Antibody Fv edits against an XRE-family transcriptional regulator

The surface this antibody Fv covers is a largely helical patch, rich in polar and charged side chains, on a Selenomonadaceae transcriptional regulator with an XRE-family helix-turn-helix domain. All structures and binding effects here are computed and would need confirming by experiment.

Target sequence: MDTIGYYIRTRRQELNMSQVELGEKIGKSSQVISNWERGYTKGVSVEDLKNLARALDVDIKYFFPAIGNAQAKCPPVVDKRLQKIIHIYPQLDEHTKDIIDAVIKVAKRRMK

Starting Fv, the initial lead: VH: QITLKESGPTLVKPTQTLTLTCTFSGFSLSDPYVHYSWIRQPPGKALEWLASIFPRDNKIYNPSLKSRLTVTKDTSKNQVVLTMTNMDPVDTATYYCARLEQFRIDYWGQGTLVTVSS VL: DIQMTQSPSSLSTSVGDRVTITCRASQDVNKYLAWYQQKPGKAPKLLIYDGNELQSGVASRFSGSGSGTDFTFTISSLQPEDVATYFCQQDEDAHRTFGQGTKLEIK

Residues are numbered sequentially along each chain, not by an antibody scheme.

The first variant is light-chain p.Tyr32Trp/p.Arg96Met, and predicted affinity worsens. In the lead, light-chain Tyr32 lies against target Arg9 and Arg38 and hydrogen-bonds to Gln19 and Glu37, while light-chain Arg96 bonds to target Gln13. The variant cannot be placed reliably. Trading the tyrosine hydroxyl for a bulkier ring may suit this polar site poorly, but the edits are not separated.

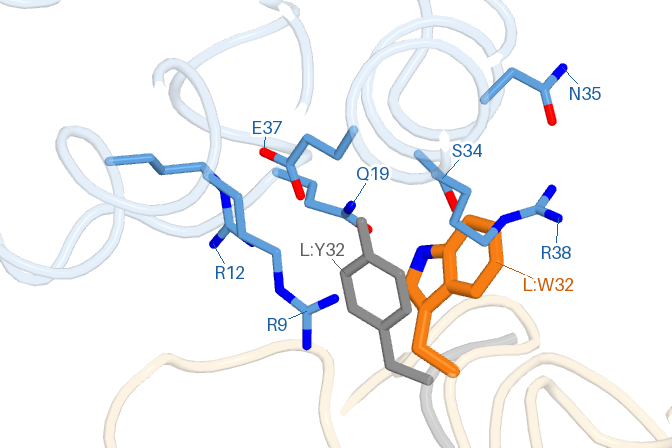
Light-chain p.Tyr32Trp overlaid on the earlier pose near target Arg9, Gln19, Glu37 and Arg38, with the old side chain gray, the new orange and the target's residues blue. The close-ups each come from a single predicted structure, whose polar contacts are dashed; some don't hold up in repeat predictions, and the text doesn't count them.

Grafting heavy-chain p.Arg56Gly onto the current lead loosens its predicted grip. The arginine rests against target Tyr7, Tyr62 and Pro65 and hydrogen-bonds to the Tyr62 backbone. Glycine only grazes target Glu14 in a shifted pose, suggesting that the long side chain helps seat this loop.

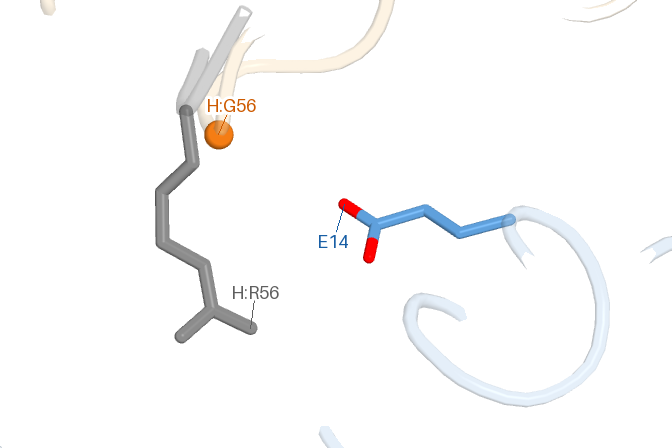
Heavy-chain p.Arg56Gly near target Glu14, with the old binder overlaid on the new pose.

By the model's reckoning, heavy-chain p.Ile60Arg binds more weakly than the current lead. Isoleucine sits against target Gln13 and Glu14, whereas arginine meets Asn16 instead. A compact nonpolar group probably fits better along the carbon stems of those target side chains.

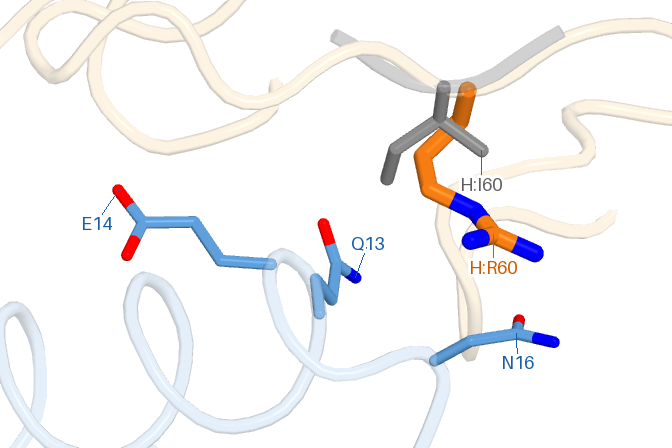
Heavy-chain p.Ile60Arg near target Gln13, Glu14 and Asn16, with the old binder overlaid.

With heavy-chain p.Phe103Tyr, predicted affinity is about maintained, and the lead stays. Phenylalanine nestles against target Tyr6, Arg9 and Thr10. Tyrosine keeps the packing with Tyr6 and Arg9 and hydrogen-bonds to Thr10, which may merely repay the cost of taking its hydroxyl out of water.

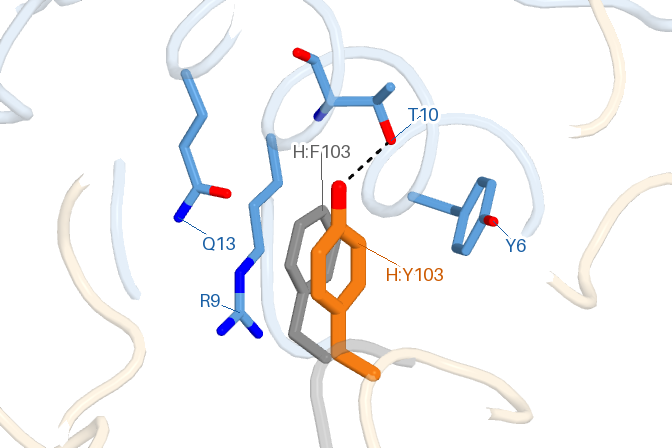
Heavy-chain p.Phe103Tyr among target Tyr6, Arg9, Thr10 and Gln13.

Putting light-chain p.Arg96Thr into the current lead leaves its modelled grip about unchanged. The hydrogen bond to target Gln13 goes, and threonine finds no lasting partner. That bond may be dispensable, although extra packing by heavy-chain Tyr33 could be compensating. The edit is not kept.

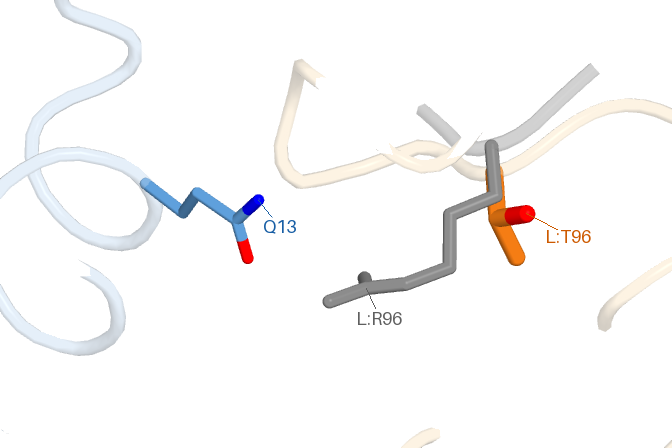
Light-chain p.Arg96Thr beside target Gln13.

The model rates heavy-chain p.Ile60Val about as good a binder as the current lead, which stays. The pose shifts, and valine gives up target Gln13 but still touches Glu14. Arginine here lost Glu14 as well, so a branched aliphatic group against that residue may be enough.

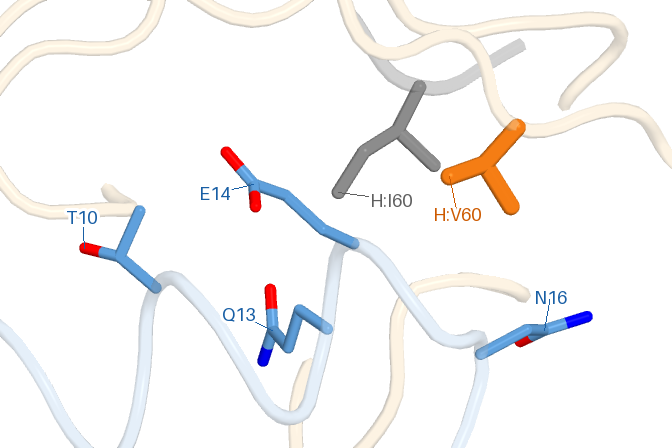
Heavy-chain p.Ile60Val near target Thr10, Gln13, Glu14 and Asn16.

Next is heavy-chain p.Phe54Ile/p.Phe103Val, and predicted affinity worsens sharply. In the lead, both rings press on target Tyr6 and Thr10, and heavy-chain Phe103 also meets target Arg9. No dependable pose emerges. Smaller branched side chains plausibly leave this helix face poorly covered, though neither edit can be blamed alone.

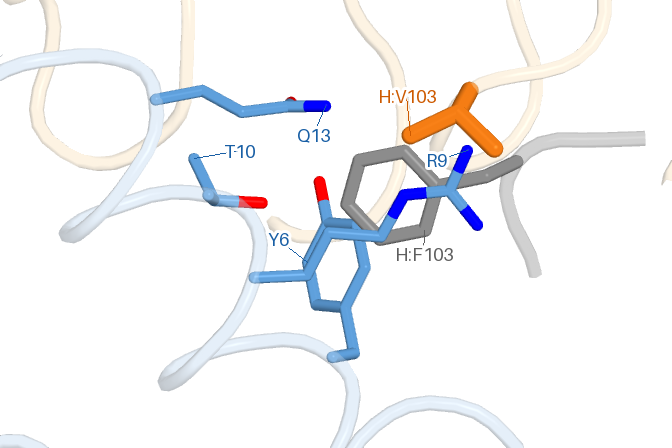
Heavy-chain p.Phe103Val among target Tyr6, Arg9, Thr10 and Gln13.

Grafting heavy-chain p.Phe103Ser onto the current lead greatly loosens its predicted grip. Again the binding geometry is uncertain, but now a single edit is responsible. A small polar serine presumably cannot replace the ring's broad contact with target Tyr6, Arg9 and Thr10.

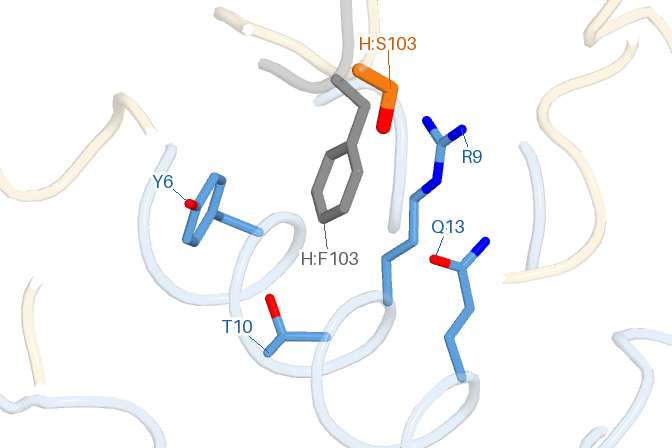
Heavy-chain p.Phe103Ser overlaid on the earlier pose near target Tyr6, Arg9 and Thr10.

As modelled, light-chain p.Arg96Gly binds about as well as the current lead and is not adopted. The bond to target Gln13 disappears with nothing gained elsewhere. Together with the threonine result, this suggests that the arginine contributes little overall.

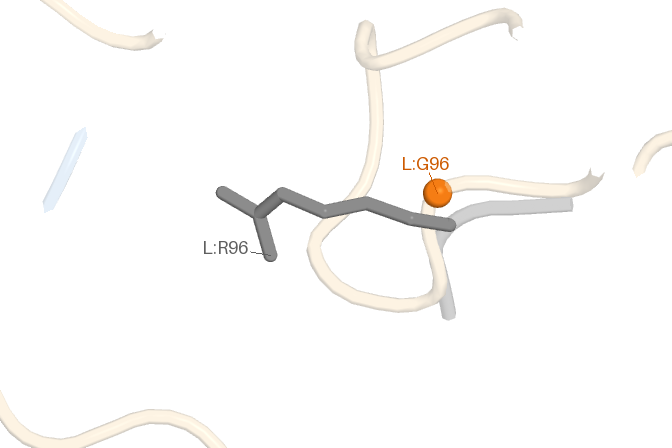
Light-chain p.Arg96Gly with the old binder overlaid and no target residue near enough to draw.

For heavy-chain p.His35Val/light-chain p.Asn30Gly, computed affinity falls. The histidine hydrogen-bonds to target Tyr6, and the asparagine bonds to target Gln19 while touching Ser34. In the shifted pose, valine has no stable contact and glycine just brushes Ser34. Either loss, or a more flexible loop, could be responsible.

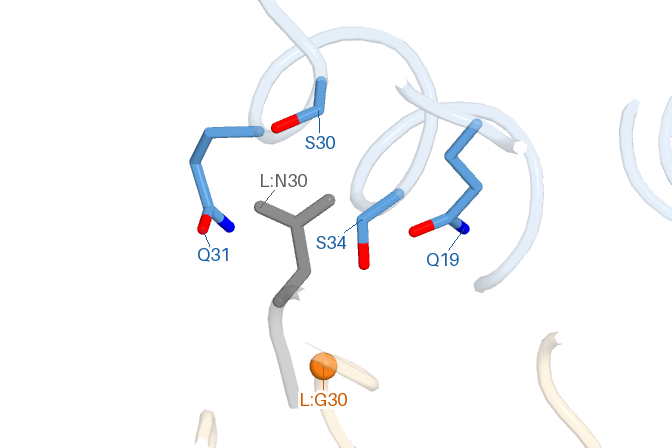
Light-chain p.Asn30Gly near target Gln19, Ser30, Gln31 and Ser34.

Adding light-chain p.Asp93Thr improves the predicted grip, and this variant becomes the current lead. Aspartate scarcely reaches target Gln13, whereas threonine settles against Ser18, where a neutral side chain with a methyl group may fit better. The pose also shifts: heavy-chain Phe54 gains target Gln13 and Glu14, and heavy-chain His35 loses its bond to target Tyr6. The benefit may therefore not be purely local.

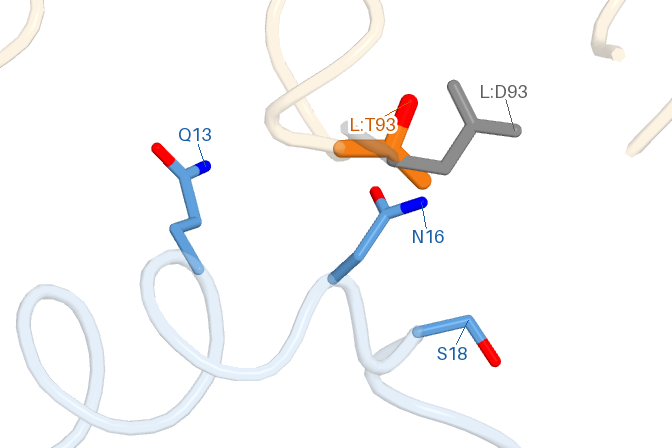
Light-chain p.Asp93Thr near target Gln13, Asn16 and Ser18, with the old binder overlaid.

By the model's reckoning, light-chain p.Val29Ile/p.Gln55His roughly matches the current lead. Neither position holds a persistent contact with the target before or after, which fits the outcome. Neither edit is carried forward.

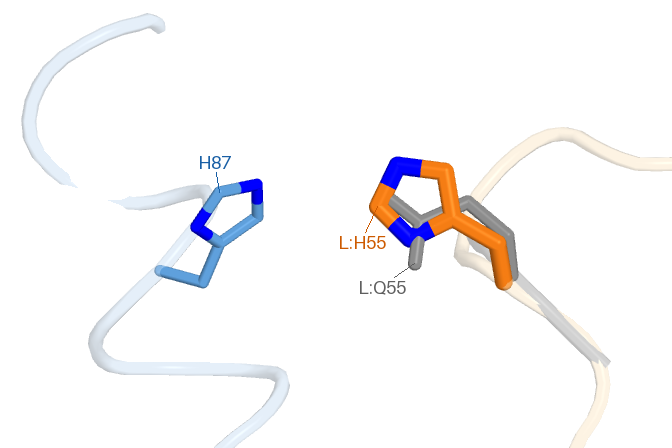
Light-chain p.Gln55His and target His87, with the old binder overlaid.

With heavy-chain p.Asp31Glu, expected affinity holds about level, so the lead stays. Aspartate has no regular partner in the lead, while the longer glutamate forms a salt bridge with target Lys73. That lysine lies in a loop, where mobility and competing water may make an ion pair worth little.

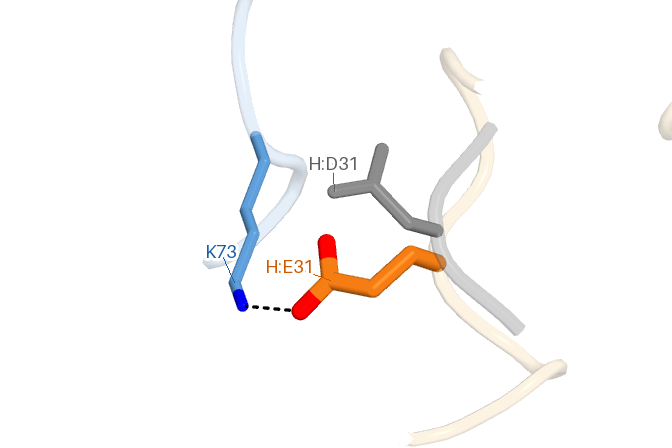
Heavy-chain p.Asp31Glu beside target Lys73.

Introducing heavy-chain p.Phe103Leu loosens the current lead's modelled grip. Leucine keeps target Arg9 and Thr10 but loses Tyr6, and light-chain Tyr32 drops its hydrogen bond to target Gln19. Hydrophobicity alone seems insufficient without the reach and flat face of a ring.

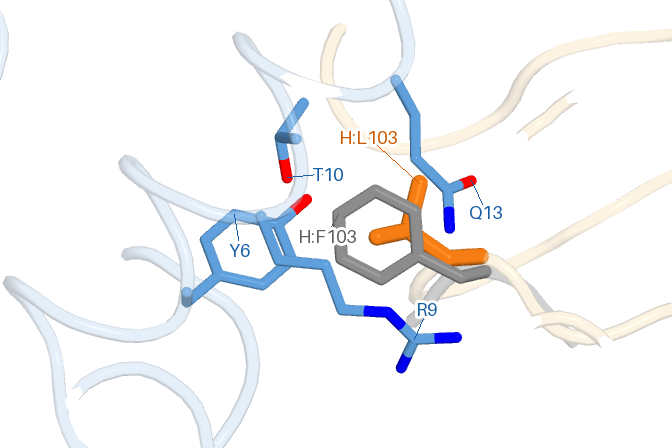
Heavy-chain p.Phe103Leu among target Tyr6, Arg9, Thr10 and Gln13.

The model makes heavy-chain p.Phe103Asp a weaker binder than the current lead. Aspartate forms a salt bridge with target Arg9 but leaves Tyr6 and Thr10. Charge pairing apparently does not repay the lost aromatic packing.

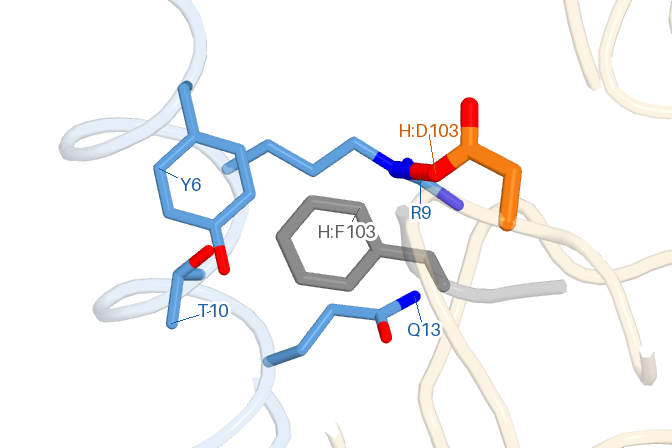
Heavy-chain p.Phe103Asp among target Tyr6, Arg9, Thr10 and Gln13.

Next is light-chain p.Asn30His/p.Asp91Glu. Predicted affinity improves, and both edits enter the current lead. Histidine keeps the asparagine's contacts with target Gln19 and Ser34 and adds packing and hydrogen bonding at Ser30. Glutamate retains the backbone bonds to target Arg9 and Gln13 but lacks the aspartate's salt bridge to Arg9. The polar ring's wider reach is a plausible cause, but neither edit is tested alone and heavy-chain contacts change too.

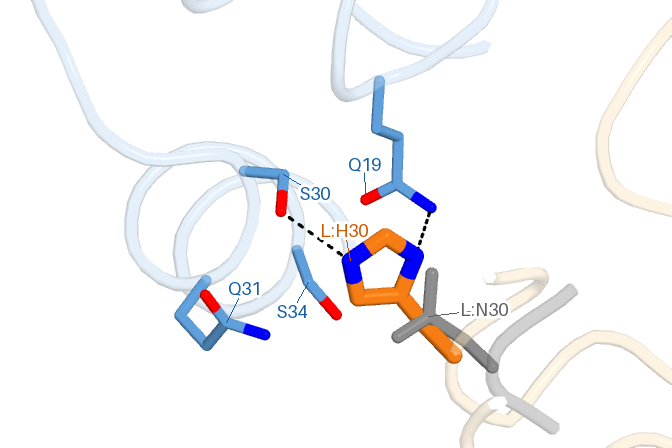
Light-chain p.Asn30His near target Gln19, Ser30, Gln31 and Ser34.

Grafting light-chain p.Glu92Asp onto the current lead tightens its predicted grip, and the edit is kept. Either acid forms a salt bridge with target Arg12 and makes the same contacts with Gln13, Ser18 and Gln19, so these do not explain the gain. The shorter side chain may let neighbouring loops settle differently: light-chain Gln27 now bonds to target Ser18 and the light-chain Val29 backbone to target Gln19, although light-chain His30 loses its bond to that glutamine.

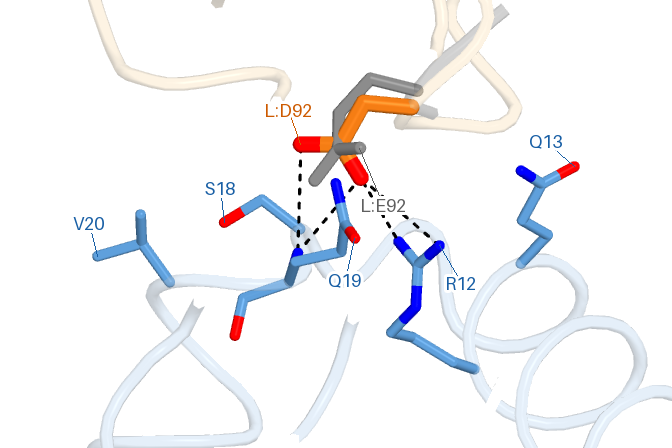
Light-chain p.Glu92Asp near target Arg12, Gln13, Ser18 and Gln19.

The best design overall carries light-chain p.Asn30His/p.Asp91Glu/p.Glu92Asp/p.Asp93Thr with the heavy chain unchanged. It is predicted to bind far better than the start, and its interface is modelled with confidence.

Final Fv: VH: QITLKESGPTLVKPTQTLTLTCTFSGFSLSDPYVHYSWIRQPPGKALEWLASIFPRDNKIYNPSLKSRLTVTKDTSKNQVVLTMTNMDPVDTATYYCARLEQFRIDYWGQGTLVTVSS VL: DIQMTQSPSSLSTSVGDRVTITCRASQDVHKYLAWYQQKPGKAPKLLIYDGNELQSGVASRFSGSGSGTDFTFTISSLQPEDVATYFCQQEDTAHRTFGQGTKLEIK

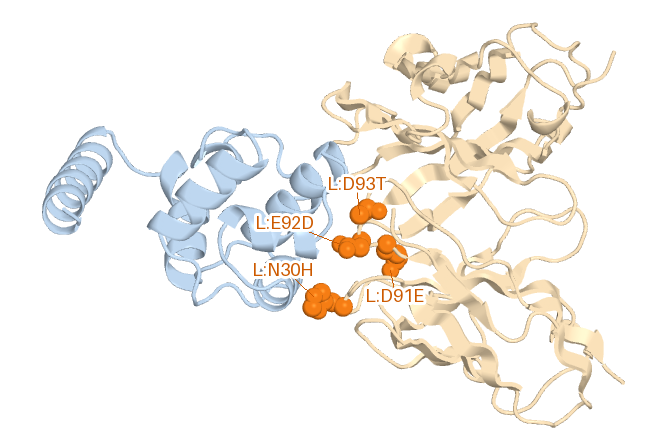
The whole final complex, with the target pale blue, the binder pale orange and side chains that differ from the start as orange spheres.

On the heavy chain, the predictions favor an aromatic ring, phenylalanine or tyrosine, at position 103 against target Tyr6, Arg9 and Thr10. Small polar, aliphatic and acidic replacements there are best avoided. They also favor isoleucine or valine over arginine at heavy-chain 60, beside target Glu14, and arginine over glycine at heavy-chain 56. Keeping heavy-chain Phe54 and light-chain Tyr32 looks prudent, though each is changed only alongside another edit.

On the light chain, the predictions favor a close polar fit around target Arg12, Gln13, Ser18 and Gln19, with a short acid at light-chain 92 and threonine rather than aspartate at 93. Histidine at light-chain 30, reaching target Ser30, Gln31 and Ser34, is favored together with glutamate at light-chain 91. Light-chain 96 tolerates smaller residues, and an added hydrogen bond or salt bridge does not by itself promise better predicted binding, especially if it costs aromatic packing.